# Tuning a minibinder against a Methylophaga DUF2380 protein

The starting design is an 85-residue minibinder modelled against a DUF2380 domain-containing protein from Methylophaga. Its strands, loops and first helix gather around a hydrophobic stretch of the target, with polar contacts to either side.

Target sequence: MRIEKLSFVVCLCLLFGFNTAHAQKDEKSDVLLLGFELRGDDTVQSLQEHDAEVIETSNQYLQETLNNDTSFEVIDTPESQALLAEARQKFNLERCNGCEFDLAEKVDARYVVVPWVFRMSVLIQTLYIEVRDVKTQNTVLRVVRDYRGNTEKAWQRAIDSAVLEINESYQ

Starting binder: SRLLKIRLKDGKGGPLILDIEDQEPINLDIEDFLDKDGKLVMPSNEQYVKIQEIVKDVDVDDDEAVEKAIREIQEKMPNLEIEEV

In silico complex, binder last:
């Protein structure tokens, strides 16, 4: 009687320990990535085309680095793309008072990732990335990176540095 | 790589160092570009855009092309002091 009970308990502990550890290491969290917004001194008309292009390439680069270098997986489907496009037409995403969470729920995201740049000048900029929990609507990580310049490489280096901190915070 | 040192002739700010090939500022510290009142003293956004337009297609291995680009910047923006590092 006592030997059978002890044998079952030992087997269950070993099975649970192995399965739990293995499962935790392979799971990725689905995130809705908002596009970069440029804030601050955006008054130079001759920059509008360049800024639009560098924002587009930086959105792609941030998605790639999050997918490759973190435990996050960016949701990128025709549905998620259509929802983001519609939201930009209907709302100011800066001032929509929680619409990012409504969008994230529609695509079953665990987090919403909110990037923006504050421009003091075209040579002096600050990258912000917030990770916001969809269930609690709390910001669970805020990354801030000062960087210099407005080339694709300048934005990419700031993104690389920010994503490194995201990965260190969310294993 | 080819580096330009760019400064406002009458400004307090430290030199802006740009890599011509990458079109990126190097070694910027915001304190180097603030005056005693905390105002930015650096080339304007419009000047920086024009500098980028002048240098974007320059062959960095062609010394005459680099010198011509520097002369064009100086001619168009006489308030800047420019030298190759």

That stretch runs from target M120 to I124 and includes the loop residues V122 and L123. On one side, the binder's third strand meets target R148, T151 and R157. On the other, its first helix rests against target V44 and L47. All structures and binding effects here are computed estimates, which only experiments could confirm.

## 1. What does L40->F do in the loop?

Binder L40 only grazes target S121 and I124, and the first round gives it an aromatic ring. The variant is predicted to bind worse. It has no reliable pose, so the cause is uncertain, but a rigid ring may fit this spot less easily than leucine.

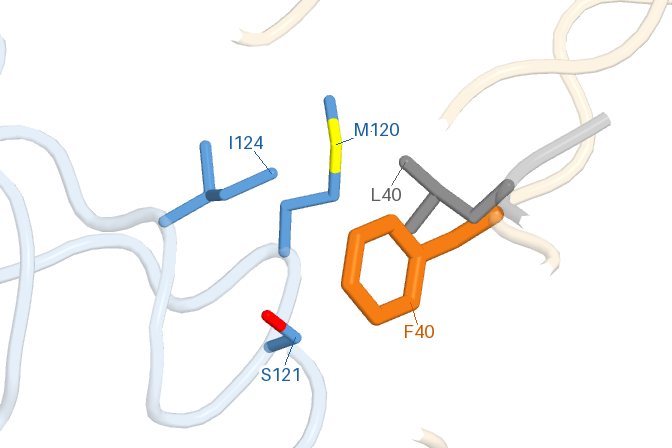
L40->F beside target M120, S121 and I124, with the old side chain in gray, the new one in orange and target residues in blue. Only one of the repeated predictions is pictured each time, with dashes for its possible hydrogen bonds; the text goes by what most predictions agree on, which may be fewer bonds.

## 2. How does E24->Y affect the third strand?

Binder E24 forms a salt bridge with target R157, packs against T151, and hydrogen bonds to T151 and the backbone of A154. Tyrosine here is computed to be unfavorable. The model cannot place the variant with confidence, but a neutral side chain gives up the charge pairing with R157, a likely cost.

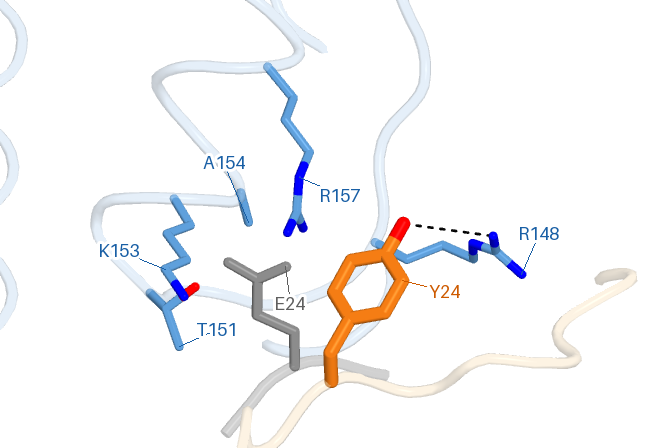
E24->Y with target R148, T151, K153, A154 and R157.

## 3. What happens when L28->E adds a charge?

Binder L28, in a loop, lies against target L123 and R148. With glutamate, the design is expected to be a weaker binder, and no dependable pose emerges. An acid could pair with arginine in principle, but nonpolar contact with L123 and the carbon chain of R148 probably matters more.

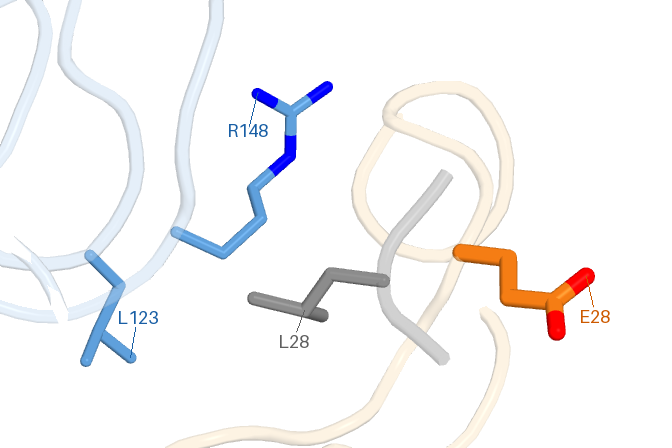
L28->E laid onto the earlier design's pose, next to target L123 and R148.

## 4. What comes of removing a charge with E46->Q?

Binder E46, on the first helix, touches target V44. Glutamine keeps nearly the same shape without the charge. This variant is predicted to bind more weakly, and its placement is uncertain. Contact with a valine does not explain a preference for glutamate.

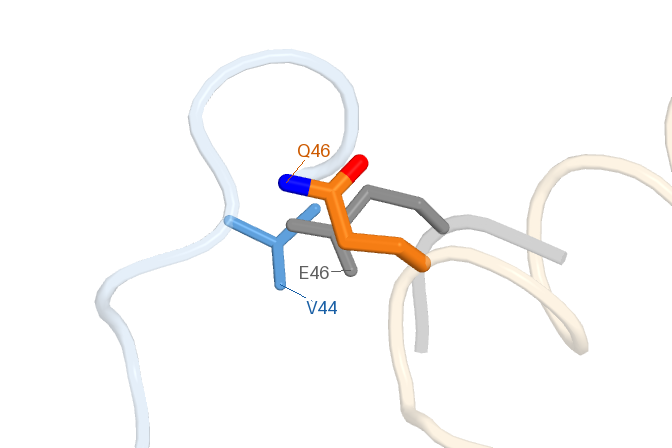
E46->Q beside target V44.

## 5. How does L16->K play out on the second strand?

Binder L16 rests against target L123, and lysine offers a longer chain with a positive tip. By the model, the result is far less likely to bind. There is no trustworthy pose to inspect, but putting a charge against leucine would plausibly strip away its water without supplying a partner.

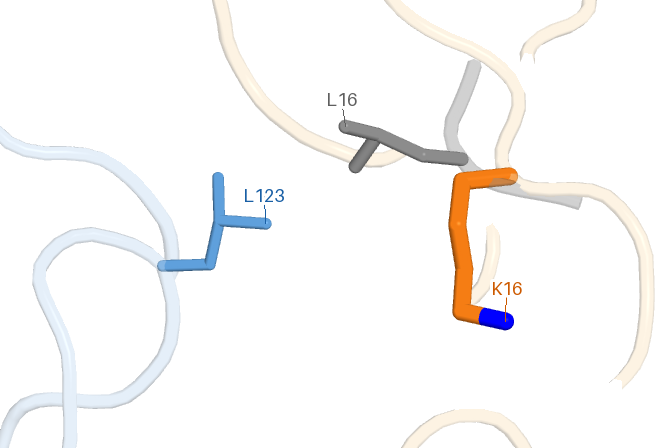
L16->K beside target L123.

## 6. What follows from E24->G?

This round removes the binder side chain that reaches target T151, A154 and R157. The mutation is computed to be strongly unfavorable, with no convincing pose. Like tyrosine, glycine cannot form the salt bridge. It may also loosen the strand, which could account for the larger penalty.

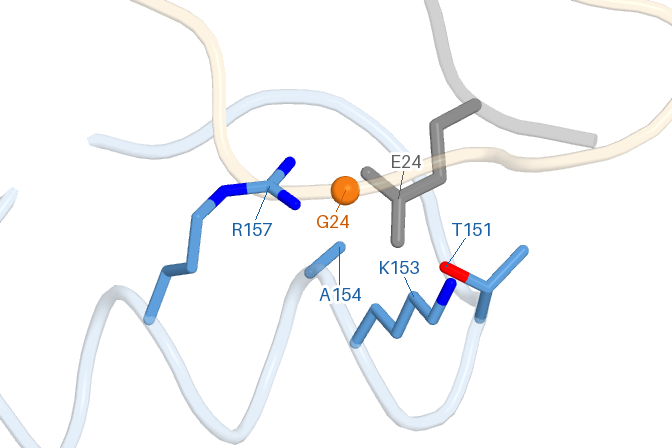
E24->G overlaid on the earlier design's pose, with target T151, K153, A154 and R157.

## 7. How does the loop respond to L40->D?

Binder L40, in light contact with target S121 and I124, now becomes a short acid. The design is predicted to bind far worse and cannot be placed reliably. Together with the phenylalanine result, this suggests a site suited to a medium-sized nonpolar residue, where charge costs more than bulk.

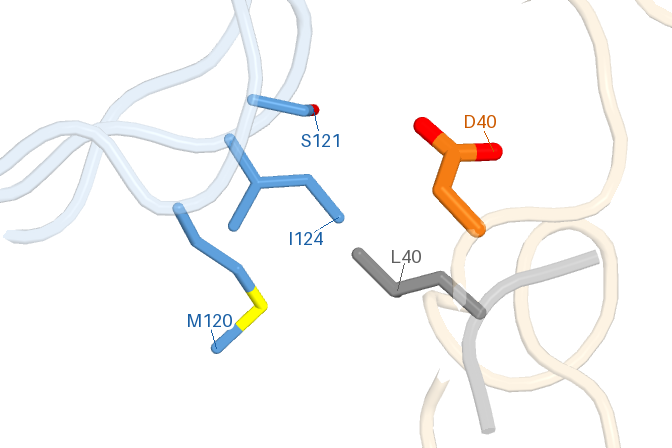
L40->D near target M120, S121 and I124.

## 8. What is the effect of a larger side chain, V49->W?

Binder V49 meets target L47, helix against helix. Tryptophan is expected to make a weaker binder. Its contacts remain unresolved, though the double ring may simply be too large for the space between the helices.

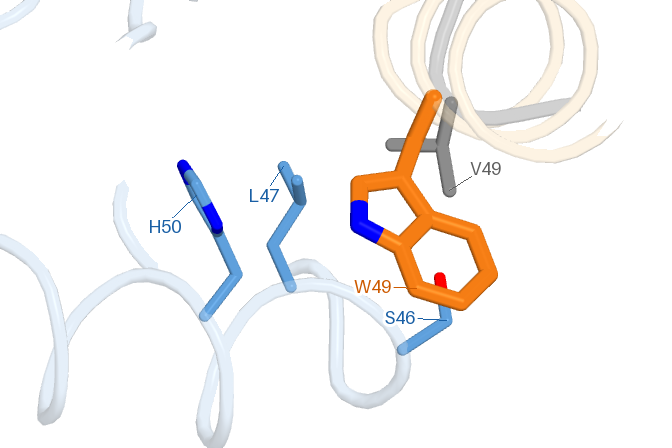
V49->W with target S46, L47 and H50.

## 9. What does P25->E change?

Binder P25, in the third strand, nestles against target L123, R148 and G149. The glutamate variant is predicted to bind much more weakly, and the model settles on no clear pose. Proline's compact ring and restricted backbone may both help here. The starting sequence remains the working design.

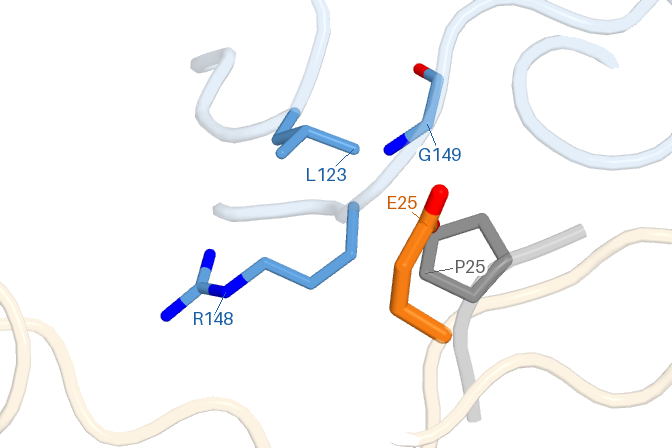
P25->E with target L123, R148 and G149.

## 10. How does Y48->L affect the first helix?

Binder Y48 presses against target V122 and L123. With the smaller leucine, the design is predicted to bind better, and it becomes the working design.

L48 keeps both partners, perhaps matching their branched nonpolar shapes better than tyrosine does. Elsewhere, binder D22 loses a salt bridge to target K153, while binder E24 loses its packing against T151 and its hydrogen bond to the A154 backbone. The contacts alone therefore do not explain the gain.

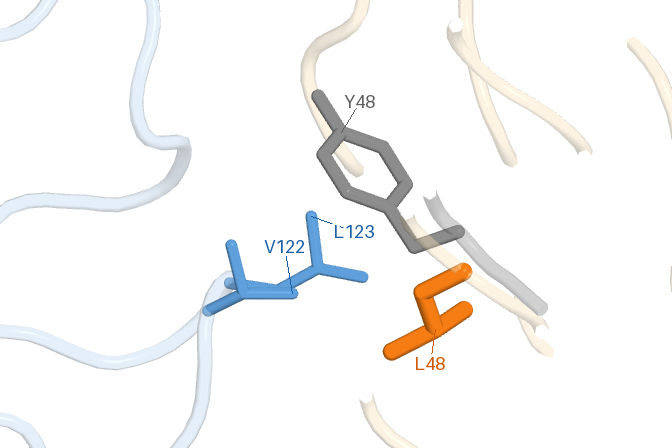
Y48->L beside target V122 and L123.

## 11. What does a ring do at M42->F?

Binder M42 reaches from a loop to target I124. Phenylalanine is computed to be favorable and joins the working design.

F42 contacts target S121 and L123 as well as I124, and binder N45 gains a hydrogen bond to S121. The broad, rigid ring probably covers this surface more fully than flexible methionine.

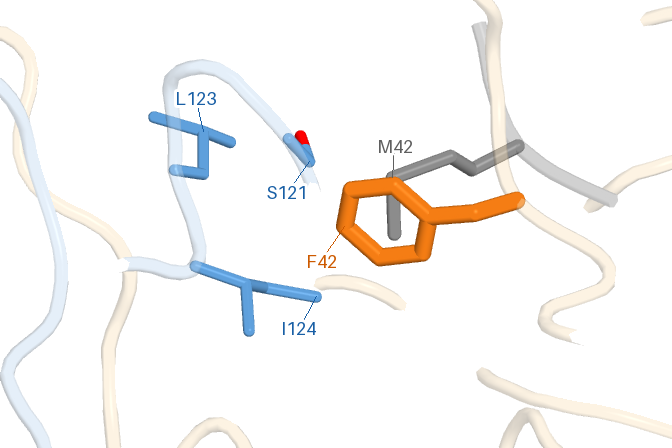
M42->F with target S121, L123 and I124.

## 12. What happens when N45->D turns an amide into an acid?

In the working design, binder N45 hydrogen bonds to target D41, S121 and the backbone of V122, and packs against S121 and V122. The aspartate variant is predicted to bind more tightly, so the mutation is kept.

D45 loses the bond to target D41 and retains the rest. A charged acceptor may strengthen the remaining hydrogen bonds, although no new contact accounts for the improvement.

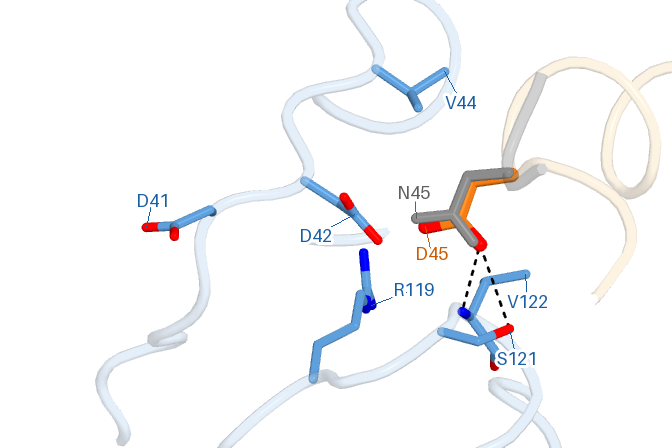
N45->D among target D41, D42, V44, R119, S121 and V122.

## 13. How does a nonpolar swap, E46->L, fare?

Binder E46 still lies against target V44, and this round offers that valine a hydrophobic neighbor. The variant is expected to be a much weaker binder and lacks a credible pose. Since glutamine also falls short, the negative charge may matter, perhaps for the binder's own helix, but the contacts do not show why.

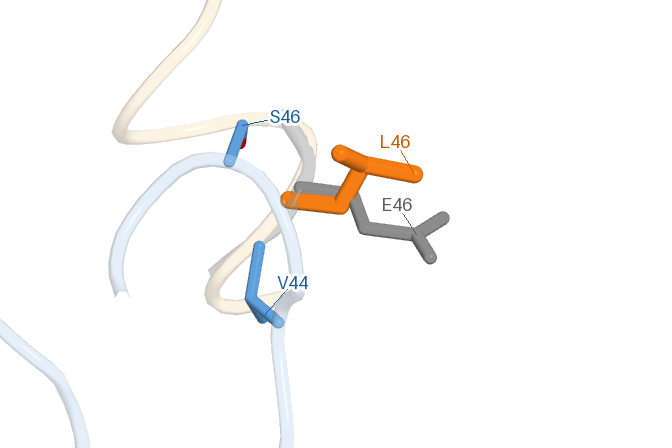
E46->L superimposed on the earlier design's pose, with target V44 and S46.

## 14. What does a branched side chain do at F42->I?

Binder F42 covers target S121, L123 and I124. Isoleucine, also hydrophobic, is computed to be strongly unfavorable, so F42 stays.

I42 only brushes S121 and I124 and no longer reaches L123. Considering methionine too, reach and surface area seem to count for more here than hydrophobicity alone.

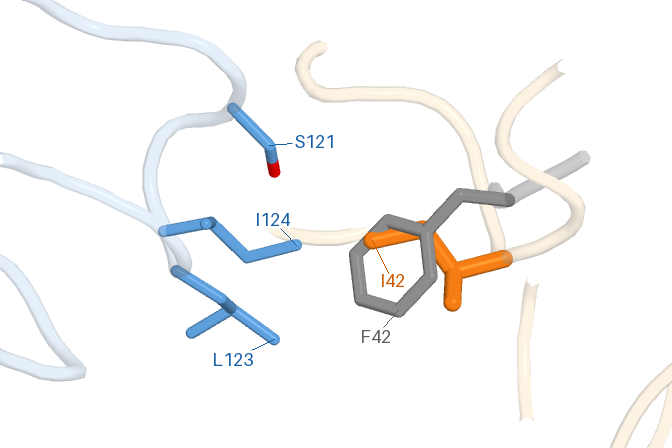
F42->I with target S121, L123 and I124.

## 15. What difference does V49->S make?

Binder V49, in contact with target L47, becomes a small polar residue. The variant is predicted to bind about as well, and the working design keeps valine.

S49 still touches L47 and adds a hydrogen bond to target S46, which may offset the loss of nonpolar surface. Given the tryptophan result, size appears to matter more than polarity.

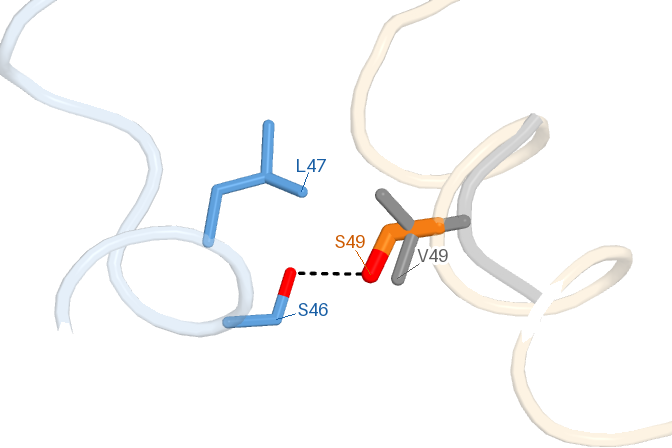
V49->S beside target S46 and L47.

## What does this target want from a binder?

The best design carries Y48->L, M42->F and N45->D. It is predicted to bind far better than the start, and its interface is modelled with confidence.

Final binder: SRLLKIRLKDGKGGPLILDIEDQEPINLDIEDFLDKDGKLVFPSDEQLVKIQEIVKDVDVDDDEAVEKAIREIQEKMPNLEIEEV

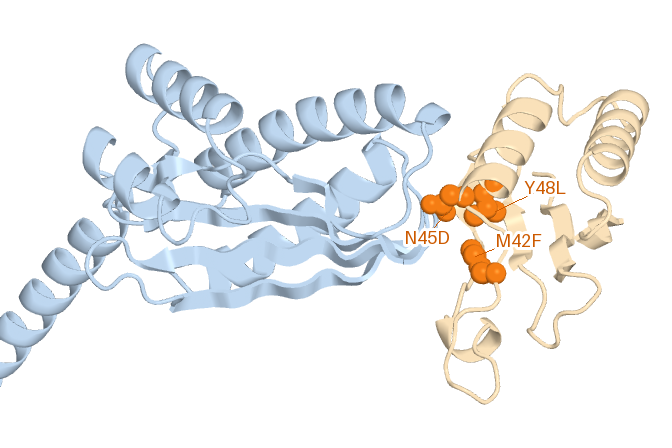
The whole final complex, with the target in pale blue, the binder in pale orange and the side chains changed by M42->F, N45->D and Y48->L as orange spheres.

The predictions favor a closely fitted nonpolar cover over target M120 to I124. In the binder, that means an aromatic ring at 42, leucines at 16, 28, 40 and 48, and proline at 25. Binder I30, never varied, joins L40 against target M120, while P25 and L28 also meet target R148, L28 adding a backbone hydrogen bond.

Around this center, the model prefers acids at particular binder positions: E24 for target T151 and R157, D45 for target S121 and the V122 backbone, and E46 beside target V44, for less clear reasons. Facing target L47, position 49 does best with a small residue, either valine or serine.

The computed results argue against charges at binder positions 16, 25, 28 and 40, even acids close to target R148. They also discourage neutralizing E24 or E46, placing bulky rings at 40 or 49, and trading the ring at 42 for a shorter branched side chain.